Target, a TNase-like domain-containing protein from Chloroflexota: MSLFIISALLVSCNDSDLVDLNLKESLDFNQIYFVERVIDGDTIELKNGDIVRYLDIDTPETVHPSKPIECFGYQASEKNKTLVEGEQVGLQVHHTTPRDKYGRVLAYVYVYRSLGDSVLVNAELVQGGFARFNDYGNPGVLSGELEELEQKAQIESVGLWGKCN

Starting nanobody (VHH), numbered sequentially along the chain: QVQLVESGGGLVQPGGSLRLSCVDSRSDINILNMNWYRQAPGKERELVAALYVFGYTMYADSVKGRFTISRDNAKNTVYLQMRDLKPEDTAVYYCNLKLAIKRRPDPWGQGTQVTVSS

Modelled complex:
Amino acid sequence: MSLFIISALLVSCNDSDLVDLNLKESLDFNQIYFVERVIDGDTIELKNGDIVRYLDIDTPETVHPSKPIECFGYQASEKNKTLVEGEQVGLQVHHTTPRDKYGRVLAYVYVYRSLGDSVLVNAELVQGGFARFNDYGNPGVLSGELEELEQKAQIESVGLWGKCN
Amino acid sequence: QVQLVESGGGLVQPGGSLRLSCVDSRSDINILNMNWYRQAPGKERELVAALYVFGYTMYADSVKGRFTISRDNAKNTVYLQMRDLKPEDTAVYYCNLKLAIKRRPDPWGQGTQVTVSS
């Protein structure tokens, strides 16, 4: 009987101090999740209790306890609801930082639309002028694509780029 | 020009197996949705397997349990493992890789022919 199976199990039997907390949490995100509610234009709560903060983007603030509601904030929040509320989503977490210091999952969020296709919510929000590109100095793998979408939205004056000064 | 290369097709008897490969040297497959389509003579091109960028897989009903889509990130290669092949699986098979943010379809490659006959 081959011992290769035992070798794989020994990797999983390591001390919890040896398991990177970010790596362990990343392994938990390779499945489909249900959206419980939209918190803000770039933030959702999953049915499993996790809070997901959309990677590489920033929508105008609506729910920060110490900041005023920003221009286009309600529009961004409503757009996010339209995209994800009551839907199933897939997560592609940040490749090195799957959670921020508040424990929120940092991810690209995909909603299923049709067989073989999905909608990247982060991109829809930027493309429509509901969110700005912002990688906070820690870019994900799609940061270049999202920045390009922002530039197009700015040139075309869509959403916040046409409605806010 | 298409930078996808499909390979691994051929002539096989019913019940046989083939593994198709798709290589794209210009993109990291970890950021792409990956699909296999097929087109039989006189029929429309149809999706047979999908591997979403977030790791989820889906299959056409006609191939469930017989086909498996997978990827090898080290080789930047997408596979379609086909088992228990049937004459109705005869088609040209195409790989399609796309970012979830692109709405336009990429140009199709040449495809790879699979022929299942006794």
């Amino acid at each position: 009987m081959s011992l290769f199976i035992i070798s794989a199990l020994l990797v999983s039997c390591n001390d919890s101090d040896l398991v990177d907390l970010n790596l362990k949490e990343s392994l938990d995100f390779n499945q489909i999740y249900f959206v419980e509610r939209v918190i803000d234009g770039d933030t959702i709560e999953l049915k499993n209790g996790d809070i997901v903060r959309y990677l590489d983007i920033d929508t105008p603030e609506t729910v920060h306890p110490s900041k005023p509601i920003e221009c286009f904030g309600y529009q961004a929040s409503e757009k996010n609801k339209t995209l994800v509320e009551g839907e199933q989503v897939g997560l592609q977490v940040h490749h090195t930082t799957p959670r921020d210091k508040y424990g929120r999952v940092l991810a690209y969020v995909y909603v299923y639309r049709s067989l073989g296709d999905s909608v990247l919510v982060n991109a829809e929000l930027v493309q429509g002028g509901f969110a700005r590109f912002n990688d906070y100095g820690n870019p994900g793998v799609l940061s270049g694509e999202l920045e390009e979408l922002e530039q197009k939205a700015q040139i075309e004056s869509v959403g916040l780029w046409g409605k806010c000064n | 020009q298409v930078q996808l290369v499909e390979s691994g097709g051929g002539l096989v008897q019913p019940g046989g197996s083939l593994r198709l490969s798709c290589v794209d040297s210009r993109s990291d497959i970890n950021i792409l949705n990956m699909n296999w389509y097929r087109q039989a003579p006189g029929k429309e091109r149809e999706l047979v397997a999908a591997l979403y960028v977030f790791g989820y897989t889906m299959y056409a009903d006609s191939v469930k349990g017989r086909f498996t889509i997978s990827r090898d990130n080290a080789k930047n290669t997408v596979y379609l493992q086909m088992r228990d092949l049937k004459p109705e699986d005869t088609a040209v098979y195409y790989c399609n890789l796309k970012l979830a943010i692109k709405r336009r379809p990429d140009p199709w490659g040449q495809g790879t022919q699979v022929t299942v006959s006794s």

All structures and binding changes here are computational predictions, not experimental observations.

## Trial 1: F54W and R103N

F54W with R103N makes predicted binding stronger. In CDR2, F54 rests against the target's I32, G90 and Y110. The larger tryptophan keeps these and also reaches target N30, L91, Q92 and S118. Position 103 in CDR3 has no stable contact either way, so the wider packing is the likelier cause. This becomes the working design.

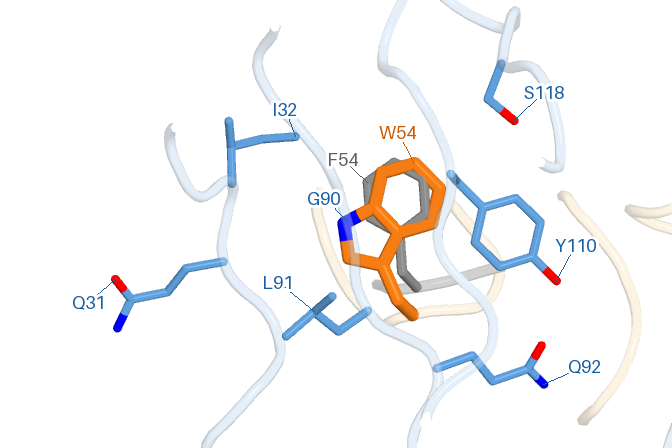
F54W beside target I32, G90, Q92 and Y110, with the old side chain gray, the new one orange and target residues blue. Each close-up shows one of several predicted models, with close polar atoms joined by dashes; the text follows the consensus of the predictions, so the two can differ.

## Trial 2: N35H and Y52V

The predicted effect of N35H with Y52V is to weaken binding sharply. Y52 in CDR2 lies against target Y112, G116 and D117 and hydrogen-bonds to the backbone of S114 and G116. Valine keeps only Y112, and the binder shifts. Position 35 in CDR1 just grazes target G116 before and after, which points to the missing tyrosine. Both mutations are dropped.

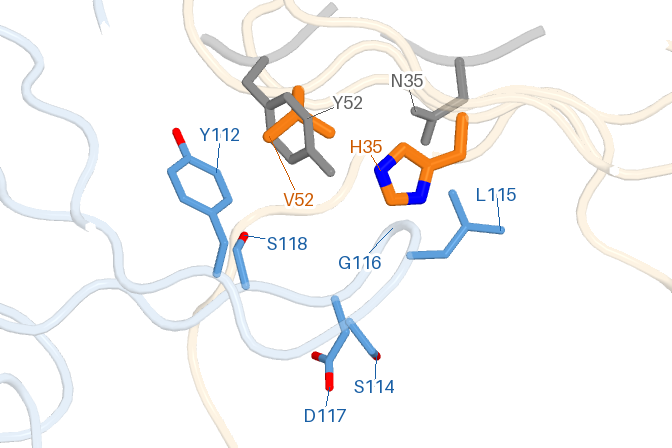
Y52V and N35H near target Y112, S114, G116 and D117.

## Trial 3: A50F and G55P

Versus the working design, A50F with G55P is predicted to bind worse. These small CDR2 residues brush target G116 and N30 respectively, and their replacements make no lasting contact. The binder moves: its A100 gains target S118, V119 and L120, but W54 loses target N30 and I32. Added bulk or a stiffer backbone may displace the loop. Neither mutation is kept.

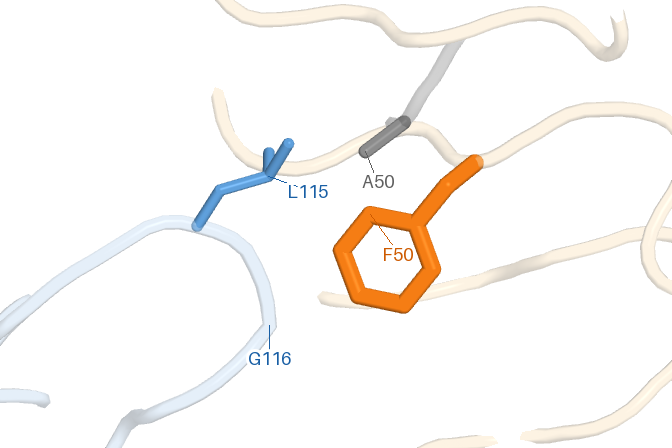
A50F near target L115 and G116.

## Trial 4: W54P and Y56E

W54P with Y56E makes modelled binding weaker. Proline touches only target Q31 and I32, giving up the strand surface at G90 to Q92 and Y110. Glutamate loses Y56's packing on target Q31 and I32, and the binder shifts. Losing both aromatic faces probably leaves CDR2 too little to rest on. The working design stays.

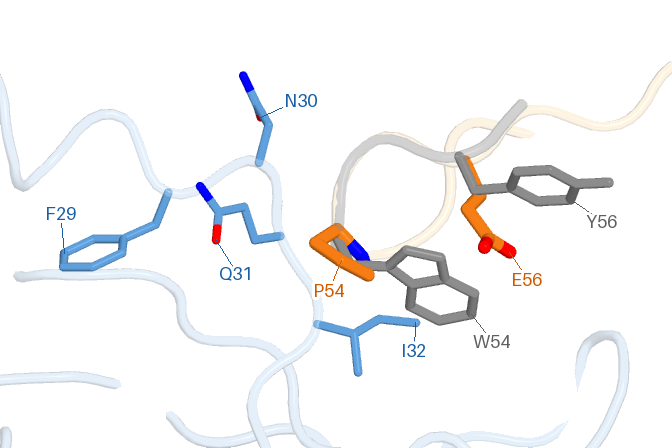
W54P and Y56E near target F29, N30, Q31 and I32, with the old binder laid onto the new pose.

## Trial 5: I31F, Y52I, V53S and Y56L

Together, I31F, Y52I, V53S and Y56L greatly weaken predicted binding. No reliable pose emerges, so the new contacts are unknown. Binder I31 only grazes target V141, but the other mutations replace residues that hold CDR2 against target Y112, Y110 and I32. No single culprit can be identified, and the set is discarded.

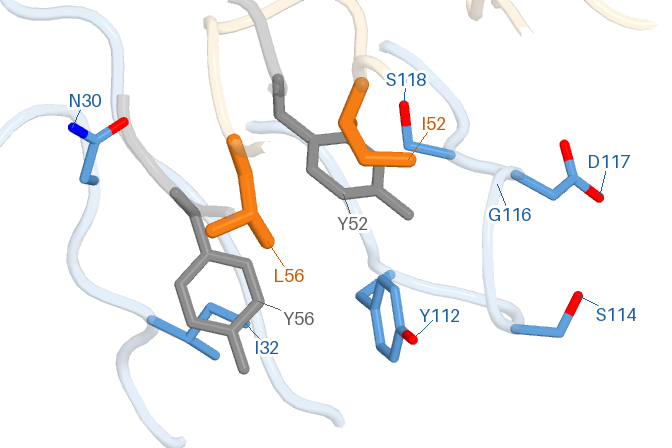
Y52I and Y56L with target I32, Y112, S114 and G116.

## Trial 6: Y52L and Y56A

Against the working design, Y52L with Y56A is expected to bind far worse. Leucine keeps only target G116, alanine holds nothing steadily, and the binder repositions. Valine, isoleucine and leucine at 52 have all fared badly, suggesting that hydrophobicity alone cannot replace tyrosine, though each came with other mutations. Both tyrosines stay.

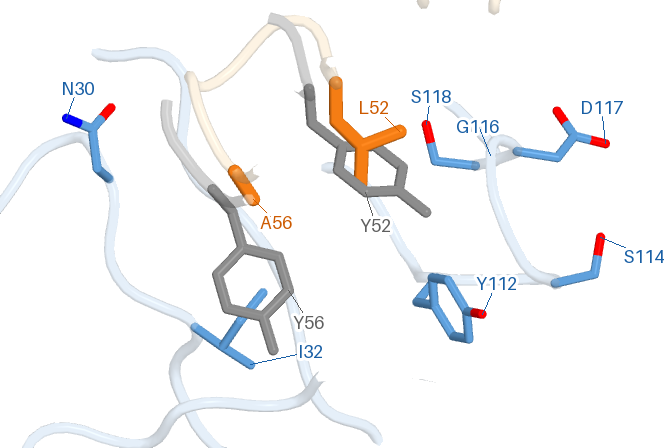
Y52L and Y56A near target I32, Y112, G116 and D117.

## Trial 7: N33E and W54Y

N33E with W54Y makes computed binding stronger. Tyrosine covers less than tryptophan but retains target I32, G90, L91 and Y110. E33 in CDR1 only skims target G116 and S118, while binder L32 settles onto Y110 and S118. Y52 loses its hydrogen bonds to the target backbone, so the contacts do not fully explain the gain. Both mutations enter the working design.

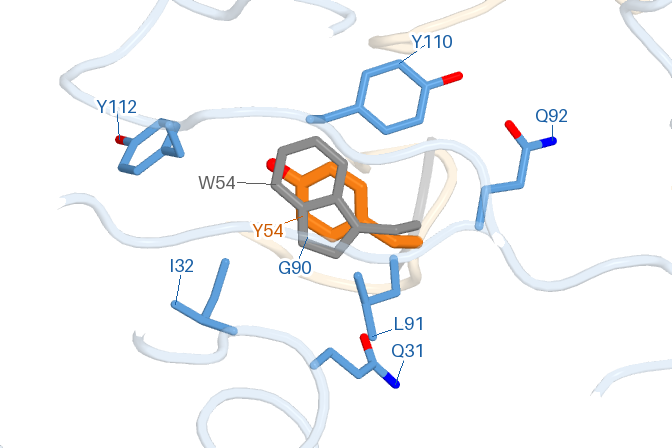
W54Y beside target I32, G90, L91 and Y110.

## Trial 8: Y56F and M58L

What Y56F and M58L do to predicted binding is leave it about as it is. F56 keeps target I32 and adds Y112, while L58 keeps Y112 but loses L115. These conservative CDR2 swaps may offset each other, and the hydroxyl at 56 appears dispensable. Neither is carried forward.

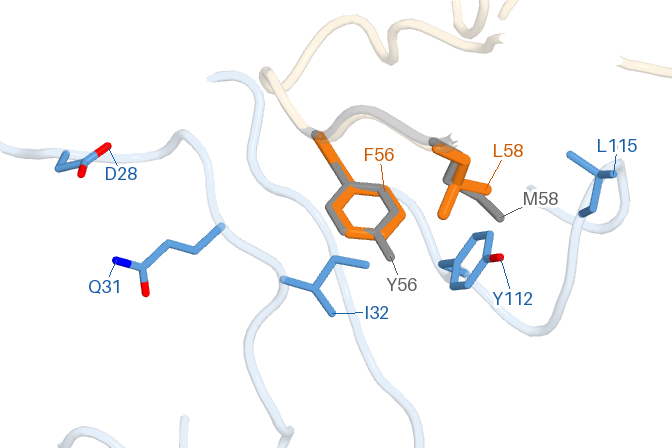
Y56F and M58L near target I32, Y112 and L115.

## Trial 9: G55S and I101Y

Compared with the working design, G55S with I101Y is predicted to bind far worse. I101 in CDR3 nestles among target L120, A123 and the helix residues E145, L146 and L149. Tyrosine reaches only E145 and L149, probably because its ring is too large for this mostly hydrophobic patch. S55 merely brushes target N30. Both are dropped.

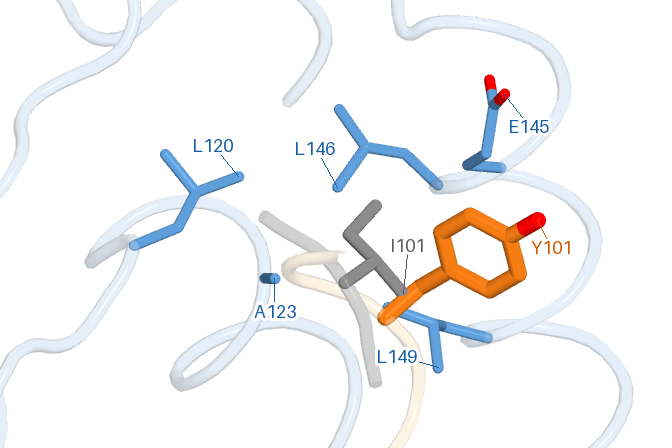
I101Y with target L120, A123, E145, L146 and L149.

## Trial 10: I29N and K98T

I29N with K98T makes predicted binding essentially no different. Position 29 in CDR1 contacts target V141 as either residue, and threonine at 98 in CDR3 loses only a faint touch on target G116. Neither side chain seems to carry much of the interface. The working design is unchanged.

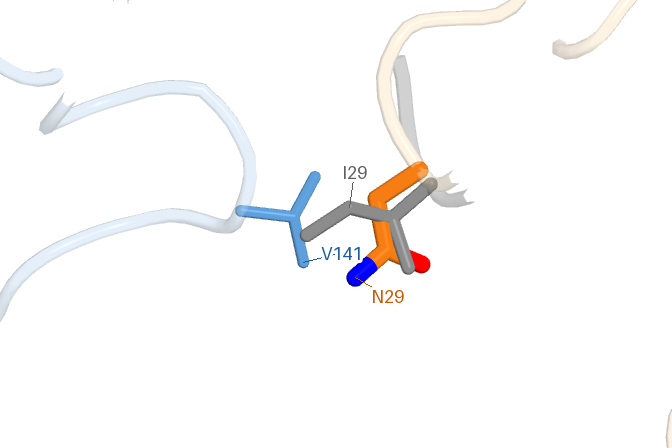
I29N beside target V141, with the old binder laid onto the new pose.

## Trial 11: L32V and I101T

The modelled effect of L32V with I101T is to weaken binding greatly. The shorter V32 keeps target Y110 but loses S118. T101 hydrogen-bonds to target E145 and touches L149, yet lets go of L120, A123 and L146. Binder N30 also bonds to E145, but these polar gains apparently cannot repay the lost packing. Neither mutation is kept.

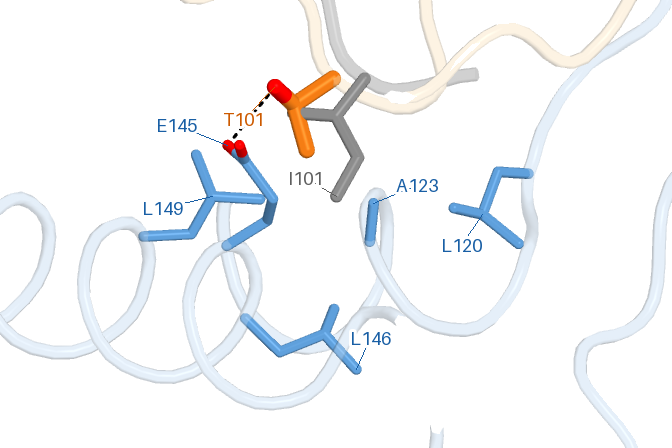
I101T with target L120, A123, E145, L146 and L149.

## Trial 12: L32W and Y56E

Versus the working design, L32W with Y56E is expected to bind far worse. W32 hydrogen-bonds to target Q92 and Y110 and reaches V141 and L142, while E56 trades target I32 for L115. The binder shifts, pulling its V53 off Q92 and Y110 and its Y54 off G90. Tryptophan may be crowding CDR2 out, though the glutamate could also be responsible. Both are discarded.

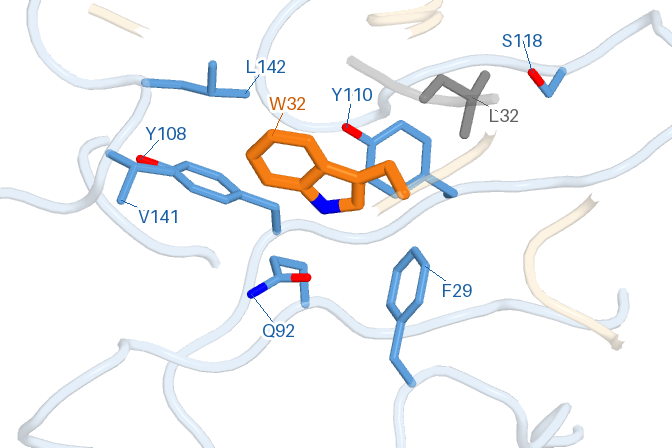
L32W among target Q92, Y110, V141 and L142.

## Trial 13: A50Q and Y54R

A50Q with Y54R makes predicted binding much weaker, and no trustworthy pose is found. A50 has no stable contact to lose, whereas Y54 covers target I32, G90, L91 and Y110. A charged arginine plausibly suits that largely nonpolar surface poorly, although a larger residue at 50 may also hurt. The working design stands.

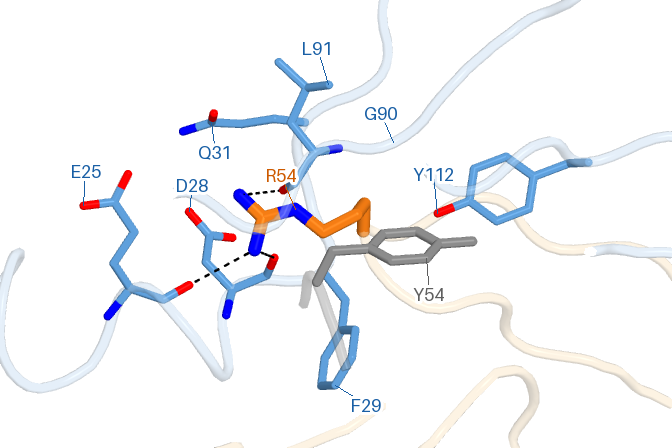
Y54R with target F29, Q31, G90, L91 and Y112.

## Trial 14: V53L and I101A

V53L and I101A together sharply weaken computed binding. Leucine loses V53's contacts with target Q92 and Y110. Alanine touches only target E145, presumably too short to fill the hydrophobic patch. The binder shifts with both CDR2 and CDR3 loosened, and neither mutation is retained.

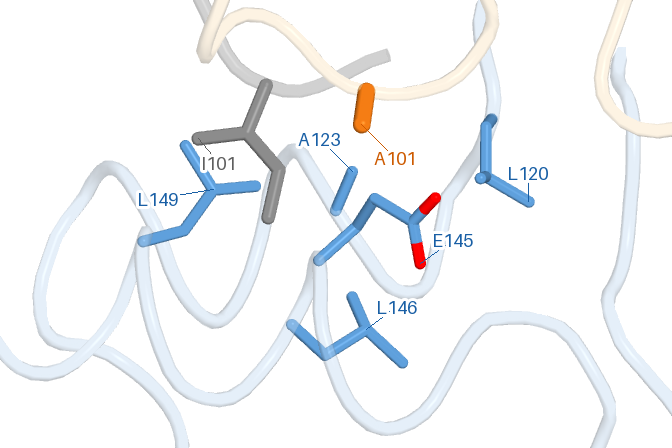
I101A with target L120, A123, E145, L146 and L149.

## Trial 15: L32E, E33D, Y54D and Y56S

Relative to the working design, the variant with L32E, E33D, Y54D and Y56S is predicted to bind far worse. It has no dependable pose. Binder L32 and Y54 both rest on target Y110, and carboxylates there would likely be costly to bury, especially against an acidic target. Y56S also removes the ring on target I32. All are dropped.

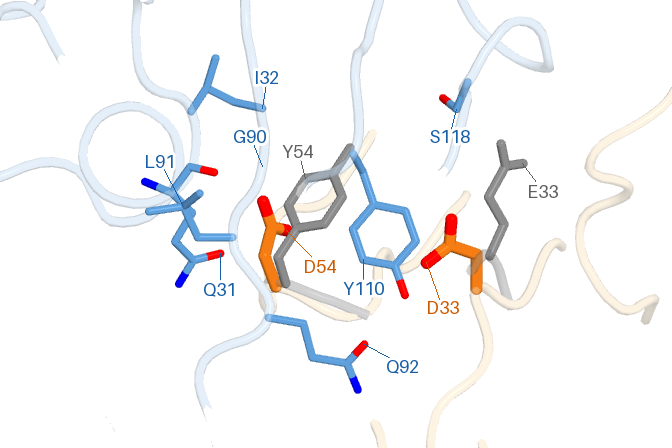
Y54D and E33D near target I32, G90, Y110 and S118, with the variant laid onto the earlier design's pose.

## Trial 16: A100I and I101Y

A100I with I101Y makes modelled binding much weaker. I100 leaves target Y110 for L120 and L142. Y101 keeps target E145 and hydrogen-bonds to E148, but abandons L120, A123, L146 and L149 as the binder moves. As in trial 9, the ring seems a poor fit for the patch. The working design stays.

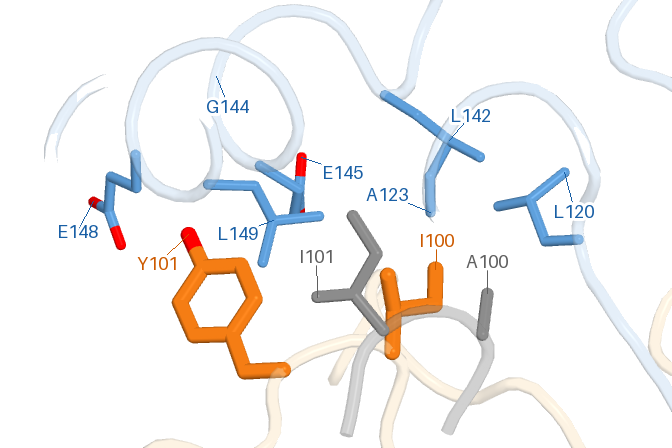
I101Y and A100I near target L120, L142, E145, E148 and L149.

## Trial 17: I29K, Y54L, I101V and K102R

What I29K, Y54L, I101V and K102R do to predicted binding is strengthen it. L54 keeps target G90, L91 and Y110, exchanging I32 for Q92. V101 loses target L120 and A123 but, unlike tyrosine, threonine or alanine, keeps L146 along with E145 and L149. K29 and R102 only graze target L142 and L149 respectively. The binder shifts, its L32 gaining target V119 and its E33 hydrogen-bonding to S118. No one mutation can be credited, and all are kept.

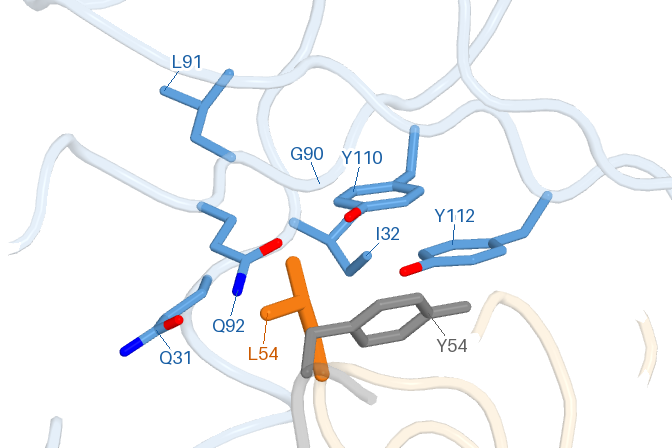
Y54L beside target G90, L91, Q92 and Y110.

## What the predictions favor

The best design comes from trial 17 and carries I29K, N33E, F54L, I101V, K102R and R103N. It is predicted to bind far better than the start, with a confidently modelled interface.

Final sequence: QVQLVESGGGLVQPGGSLRLSCVDSRSDKNILEMNWYRQAPGKERELVAALYVLGYTMYADSVKGRFTISRDNAKNTVYLQMRDLKPEDTAVYYCNLKLAVRNRPDPWGQGTQVTVSS

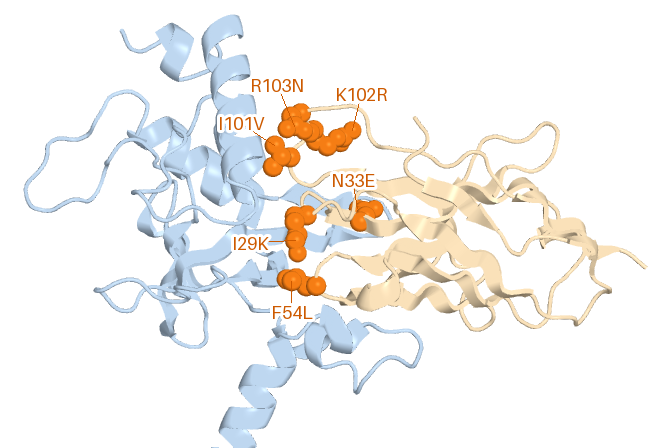
The final complex, with the target pale blue, the binder pale orange and side chains that differ from the start as orange spheres.

The predictions favor a binder that covers the target's strands and the neighboring helix with well-fitted hydrophobic side chains. On target G90 to Q92 and Y110, position 54 accepts an aromatic residue or leucine, supported by binder L32 and V53. Position 52 favors tyrosine, which lies on target Y112 and can hydrogen-bond to the S114 backbone, and 56 favors an aromatic ring. Against target E145, L146 and L149, position 101 favors isoleucine or valine. In the final model, binder E33 and K98 add hydrogen bonds to target S118, and N103 adds one to E148. Positions 29 and 98 appear tolerant.

Because mutations always came in groups, the cautions are inferences. The predictions argue against aliphatic residues at 52, charge or proline at 54, nonaromatic residues at 56, resizing 32 or 53, enlarging 50 and replacing G55. At 101, they disfavor tyrosine, threonine and alanine, even where a new hydrogen bond forms.